Editing a minibinder against an Enterobacterales toprim domain-containing protein

The target was a toprim domain-containing protein from Enterobacterales.

Target sequence: FDKQTVVVCEGAFDVMGVKRAIFDEETLRDYVEPIGTFGMHLSGNTTQDAEDQLGAFLTLKARGLRNVIMMWDSEKQAIRNTMAAARRLTSIGLNVKVACLGEEGLDPGDATPEQIIKAYYRAKPYTKQLELQSKVLGIKAL

Starting binder sequence: SIMSERKGVVKKVLKMLKERGVTEPEEVLELMIELYAEENGGVEELRKMSDEEFEELVEEQWEKYVGQ

Computed backbone of the complex, before any changes:
Amino acid sequence: FDKQTVVVCEGAFDVMGVKRAIFDEETLRDYVEPIGTFGMHLSGNTTQDAEDQLGAFLTLKARGLRNVIMMWDSEKQAIRNTMAAARRLTSIGLNVKVACLGEEGLDPGDATPEQIIKAYYRAKPYTKQLELQSKVLGIKAL
Amino acid sequence: SIMSERKGVVKKVLKMLKERGVTEPEEVLELMIELYAEENGGVEELRKMSDEEFEELVEEQWEKYVGQ
């Protein structure tokens, strides 16, 4: 692994969608890598799963990872999970941003390349303020 | 925790948040407390302040971050 920026998705179909969008975006394709959680959640569904995922990101950080773009589904539970994950990744010293695909329920696997690239560039830094706003305003905070 | 130490005013604030449409009022209040702690170096003043001051703090946080 040799890139400083990743886009984190939930599933393989999502990863493929982001990869296709990034490949067409010459400014990103050599600098950004999409990766999936592959069924393990940083949100802490179990303490062991969350620790295993954090360990993987610590390994990536040791190899040069600096920036994480969270690009999960734009629905209420996925936003909650995204914020929990972003909070944990921020606590280990990564620069984390939260992307919004612009439509409730849309995931990267179903989004157009244009929606993915727009969400990438409009991603907001994770803060507790953003997390609070998302819990009150939902997708509108993003 | 402030949530357990200030039960009376916390119940009032959680009710107010719920009336404003917050579906997870406990989590929102916990975030407000955490934001306060980061800005002020801890939660000691939250233990000492009056119920009215606590309600005003929550209202200030709401206006600041939600933007009514």

All structures and binding outcomes here were predicted from models of the target and binder together, not measured.

1. The first candidate changed binder Glu27 to Asn, Glu34 to His and Tyr65 to Phe. Glu27 had formed salt bridges with target Arg80 and Lys135, and Glu34 with Arg87 and Lys128. Tyr65 had rested against target Gln129 and Leu132 and shared a backbone hydrogen bond with Gln133. The result was a far poorer predicted binder than the parent sequence (the best so far, here the starting design). It could not be placed reliably on the target. Losing negative charge opposite basic residues may have hurt, though the edits were not separated.

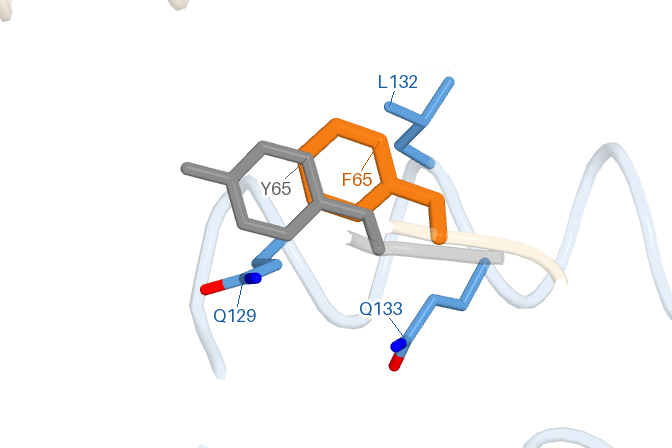
Binder Tyr65 to Phe, with the old side chain in gray, the new one in orange, and target Gln129, Leu132 and Gln133 in blue. Only one of the repeated predictions is pictured each time, with dashes for its possible hydrogen bonds; a bond that most other predictions lack is treated as absent in the text.

2. Next came Leu35 to Trp, Tyr65 to Asn and Val66 to Arg. Leu35 had leaned on target Lys128, Tyr65 on Gln129 and Leu132, and Val66 on Val136. The modelled interaction got much weaker, and no dependable binding arrangement emerged. A bulky indole, a missing aromatic ring or a charge beside a nonpolar target residue could each have been responsible.

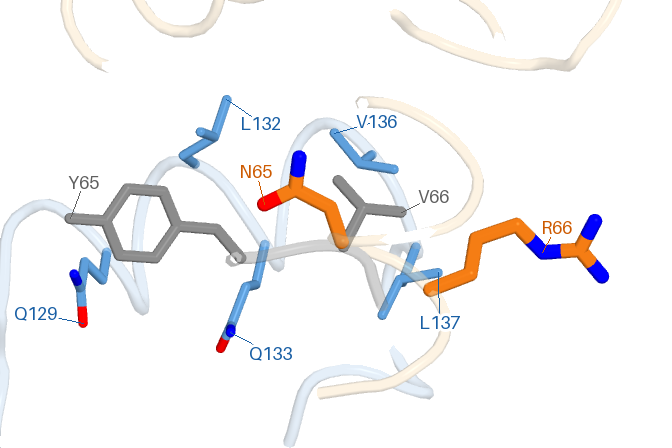
Tyr65 to Asn and Val66 to Arg, with target Gln129, Leu132, Gln133, Val136 and Leu137.

3. Leu35 to Met was tried alone, altering the helix 2 residue beside target Lys128. The candidate performed about as well as the parent sequence in silico and was not kept. Met35 reached Gln129 and Leu132 as well as Lys128, but binder Tyr65 lost touch with Leu132. The flexible side chain apparently just redistributed the packing.

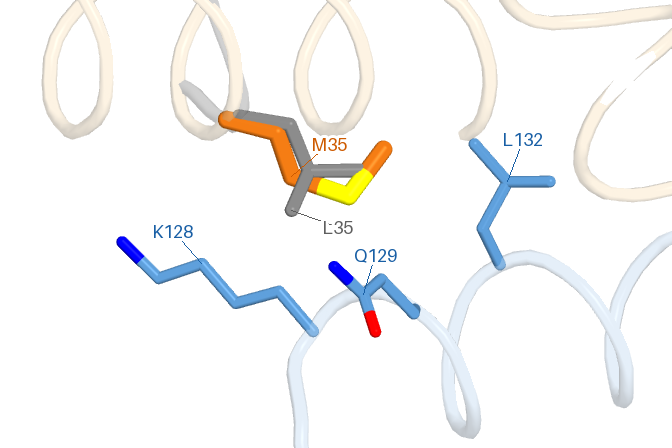
Leu35 to Met, with target Lys128, Gln129 and Leu132.

4. This candidate combined Val28 to Ala, Glu34 to Asn and Val66 to Asn. Both valines had touched target Val136, Val28 also met Lys135, and Glu34 had paired with Arg87 and Lys128. It underperformed badly in silico, leaving its position on the target uncertain. Thinning the nonpolar cover over Val136 while removing an acid was a plausible cause.

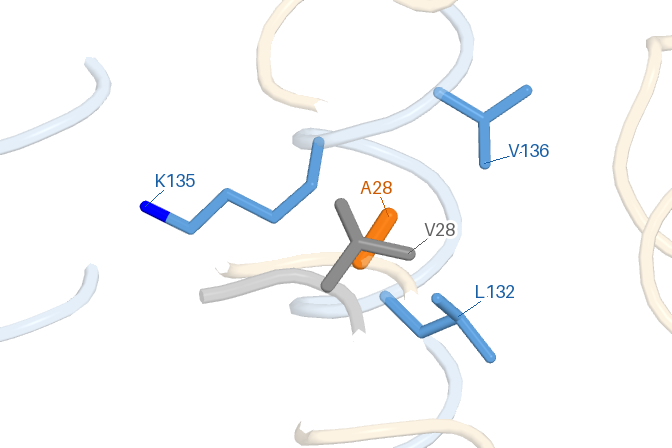
Val28 to Ala, with target Leu132, Lys135 and Val136.

5. Leu31 to Ile came with Glu34 to Arg and Glu38 to Arg. Leu31 had nestled among target Glu131, Leu132 and Lys135. Both glutamates had formed salt bridges with Lys128, and Glu34 with Arg87 too. The modelled interaction was far weaker, with no trustworthy complex to inspect. Arginines facing a positive patch would be expected to repel it, so the result said little about Ile31 itself.

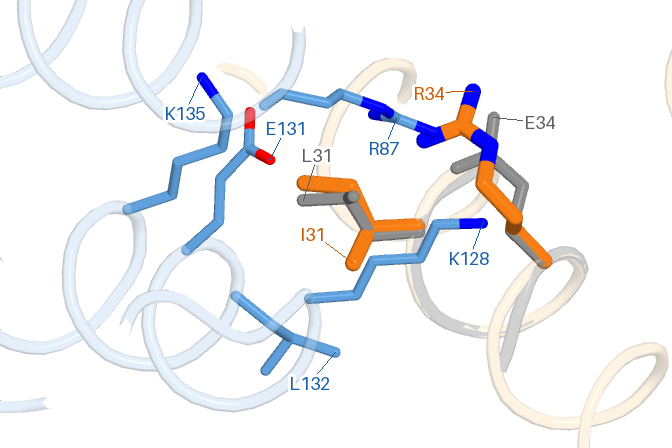
Leu31 to Ile and Glu34 to Arg, laid onto the parent sequence's pose, with target Arg87, Lys128, Glu131, Leu132 and Lys135.

6. Val66 to Ile was a lone edit in helix 4, where the valine had touched target Val136. This was a better predicted binder and became the parent sequence. Ile66 stayed against Val136, and binder Leu35 gained a contact with Gln129. Isoleucine keeps valine's branched, nonpolar character and adds a carbon, which probably filled the space beside Val136 more snugly.

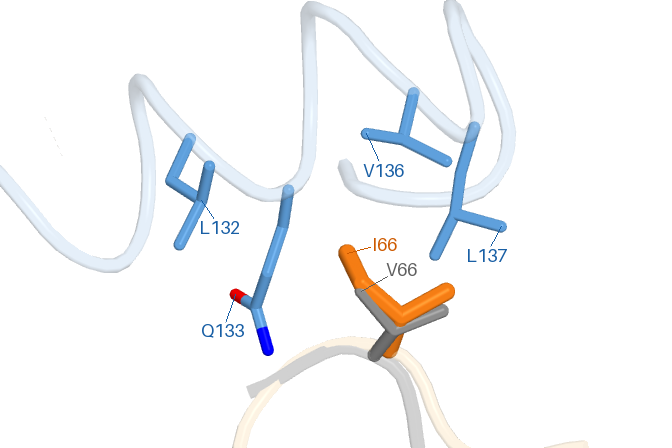
Val66 to Ile, with target Leu132, Gln133, Val136 and Leu137.

7. With Ile66 in place, the edits were Thr23 to Gln, Glu27 to Trp and Leu31 to Gln. Thr23, in a loop, had only grazed target Lys76. Glu27 had lain along Lys135 and paired with its charge, while Leu31 had contacted Glu131, Leu132 and Lys135. A much poorer predicted binder resulted, and its placement was unreliable. Giving up a salt bridge and putting a polar amide against Leu132 were both reasonable suspects.

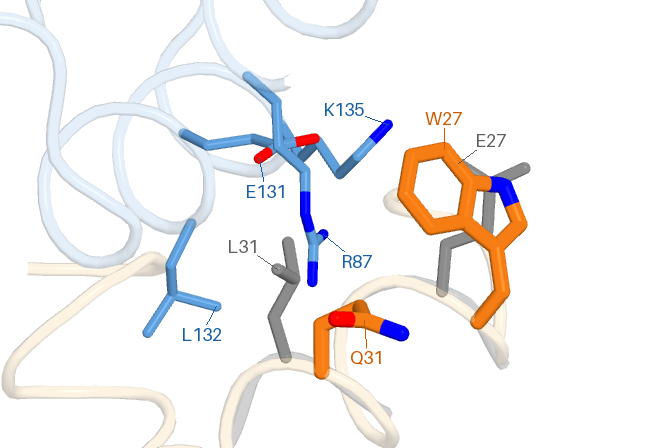
Leu31 to Gln and Glu27 to Trp, laid onto the parent sequence's pose, with target Arg87, Glu131, Leu132 and Lys135.

8. Another candidate carried Leu35 to Phe, Glu38 to Met and Tyr65 to Leu. Leu35 had by now been touching target Lys128, Gln129 and Leu132, Glu38 had paired with Lys128, and Tyr65 had met Gln129, Leu132 and Gln133. It underperformed the parent sequence by a wide margin in silico and found no convincing fit. All the new residues were hydrophobic, which suggested that greasiness could not substitute for matching shape and charge.

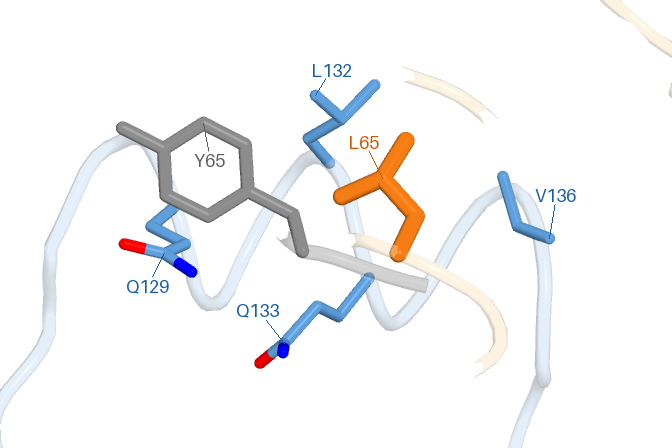
Tyr65 to Leu, with target Gln129, Leu132, Gln133 and Val136.

9. Leu46 to Val in helix 3, Leu57 to Met in helix 4 and Gly67 to Leu near the C terminus changed residues that had made no lasting contact with the target. The modelled interaction was essentially unchanged, and the edits were dropped. The replacements also stayed clear of the target, which probably explained the indifference.

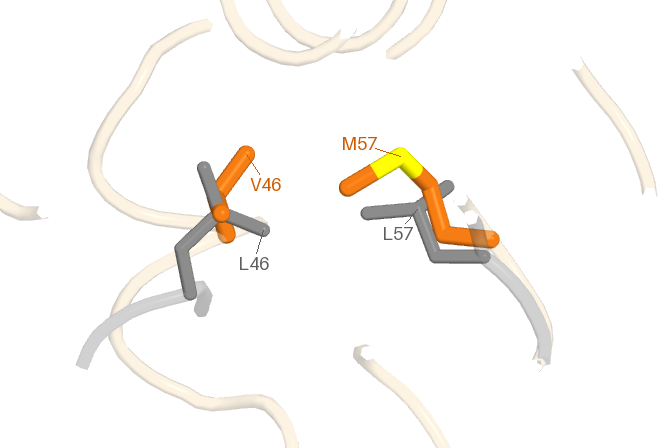
Leu46 to Val and Leu57 to Met, with no target residue near enough to draw.

10. Thr23 to Glu, Leu35 to Ile and Glu38 to Asp went in together. Thr23 had brushed target Lys76, Leu35 had sat against Lys128, Gln129 and Leu132, and Glu38 had both touched and paired with Lys128. The candidate outperformed the parent sequence in silico, and all three edits were carried forward. Glu23 formed a salt bridge with Lys76, while Ile35 and Asp38 kept their predecessors' partners. Binder Glu24 no longer lay against Arg80 but retained its salt bridge there. The added charge pair was an appealing explanation, although the two conservative edits could equally have contributed.

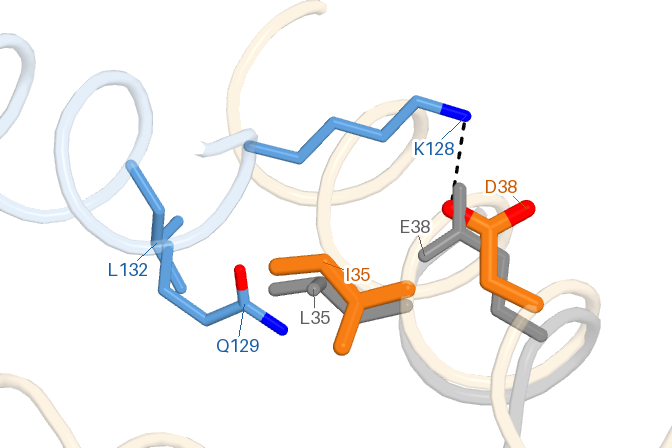
Leu35 to Ile and Glu38 to Asp, with target Lys128, Gln129 and Leu132.

11. Arg6 to Lys, Val10 to Ala and Val13 to Ser altered helix 1 and the loop before it, where none of these residues had engaged the target. The candidate was a comparable predicted binder and was set aside. The new side chains did not engage it either. Binder Glu27 stopped lying along target Lys135, at no evident cost.

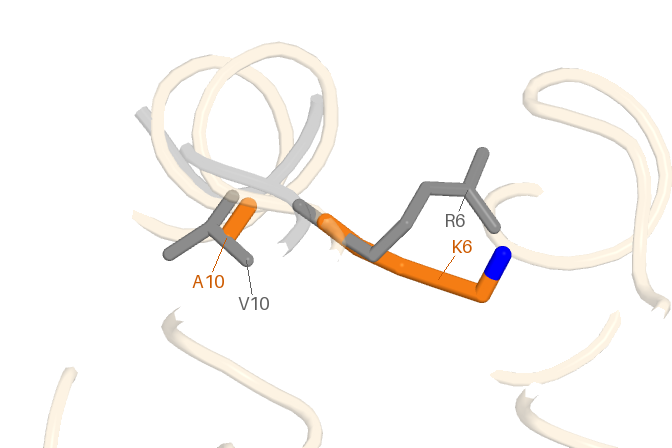
Arg6 to Lys and Val10 to Ala, with no target residue near enough to draw.

12. Lys11 to Arg swapped one positive side chain for another at a helix 1 position away from the target. The modelled interaction held steady, so the parent sequence stayed. Arg11 remained outside the interface, and although binder Glu24 settled against target Arg80 again, that contact seemed to count for little.

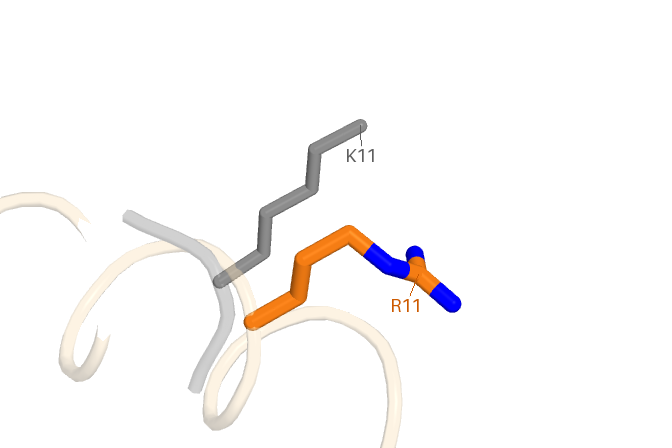
Lys11 to Arg, with no target residue near enough to draw.

13. The next edits were Glu24 to Asp, Leu31 to Ala and Glu34 to Gln. Glu24 had paired with target Arg80, and Glu34 with Arg87 and Lys128. Leu31 had spanned Lys128, Glu131, Leu132 and Lys135. This was a poorer predicted binder. Asp24 no longer held Arg80, Ala31 touched only Leu132 and Lys135, and Gln34 merely skimmed Lys128. Shorter reach, less nonpolar bulk and a lost charge could all have played a part.

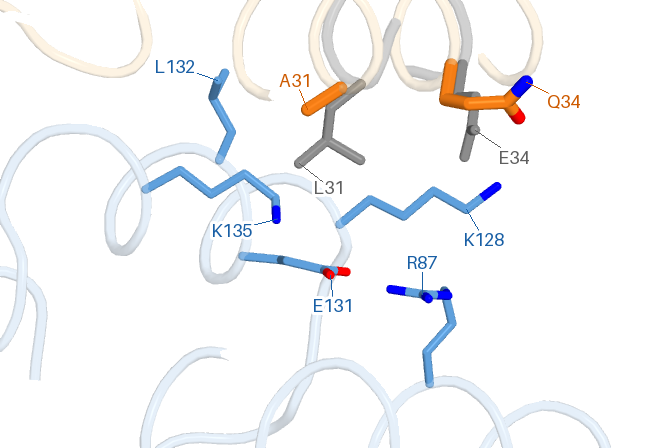
Leu31 to Ala and Glu34 to Gln, with target Arg87, Lys128, Glu131, Leu132 and Lys135.

14. Glu30 to Gln neutralized a helix 2 residue that had no consistent partner on the target. In silico it ran level with the parent sequence and was not adopted. Gln30 found no partner either. Elsewhere, binder Glu24 regained its packing with target Arg80 and Glu34 lost its salt bridge with Lys128. An acid with nothing to pair with appeared dispensable.

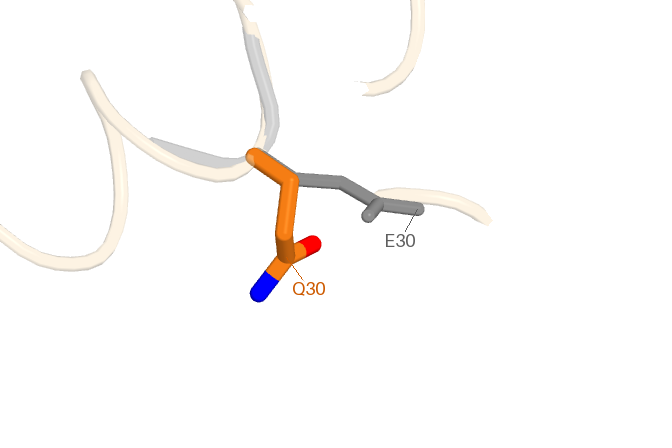
Glu30 to Gln, with no target residue near enough to draw.

15. Leu31 to Phe enlarged the side chain that lay among target Lys128, Glu131, Leu132 and Lys135. The modelled interaction got weaker. Phe31 kept those neighbors and also reached Arg87, but binder Glu34 lost its salt bridge with that arginine. The ring may have intruded on the charge pair, so touching more of the target brought no predicted benefit.

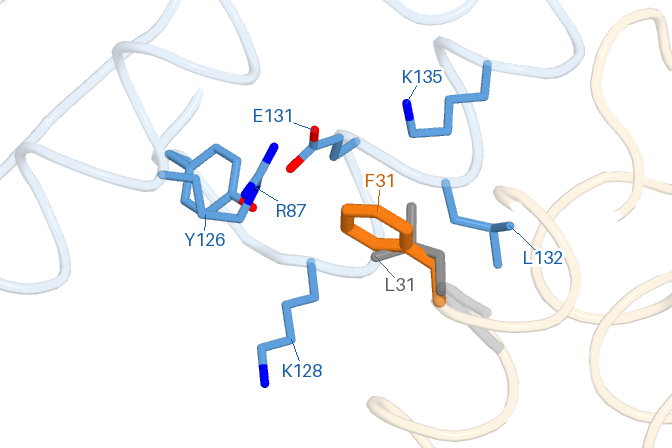
Leu31 to Phe, with target Arg87, Tyr126, Lys128, Glu131, Leu132 and Lys135.

16. Lys7 to Pro, Gln61 to Leu and Gln68 to Asn were combined. Of the old residues, only Gln61, in helix 4, had even glanced against the target, at Leu132. The candidate was neither a better nor a poorer predicted binder and was not retained. None of the replacements held on to the target, and binder Glu27 lost its packing with Lys135. Leu61 probably sat too far toward the edge to exploit Leu132.

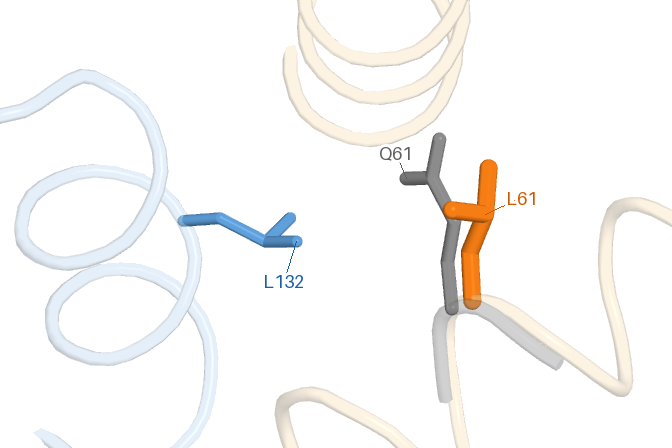
Gln61 to Leu, with target Leu132.

The best design overall was candidate 10, carrying Thr23 to Glu, Leu35 to Ile, Glu38 to Asp and Val66 to Ile. It was a far better predicted binder than the starting design, with a confidently modelled interface.

Final binder sequence: SIMSERKGVVKKVLKMLKERGVEEPEEVLELMIEIYADENGGVEELRKMSDEEFEELVEEQWEKYIGQ

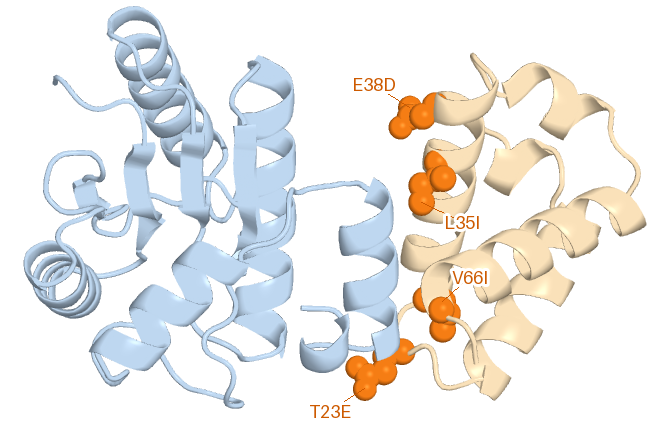
The final complex, with the target in pale blue, the binder in pale orange and the side chains that differ from the start as orange spheres.

For this target, the predictions favored a nonpolar core over the helix bearing Leu132 and Val136. Binder Val28, Leu31, Met32, Ile35 and Tyr65 surrounded Leu132, while Val22, Val28, Trp62 and Ile66 covered Val136. Medium aliphatic side chains suited this surface, with the clearest evidence for Ile over Val at position 66 and Leu over Phe at 31. Position 35 accommodated Leu, Met or Ile. Tyr65 also supplied a backbone hydrogen bond with target Gln133, and every candidate replacing it did much worse in silico, though always with other edits present.

Around that core, the predictions favored acids facing the target's basic residues: binder Glu23 with Lys76, Glu24 with Arg80, Glu27 with Arg80 and Lys135, Glu34 with Arg87 and Lys128, and Asp38 with Lys128.

They argued against neutralizing or reversing those acids, shortening Glu24, putting aromatic bulk at 31 or 35, and making core positions smaller or polar. Apart from Phe31, these cautions rested on combined edits. Changes away from the interface left predicted binding about where it was.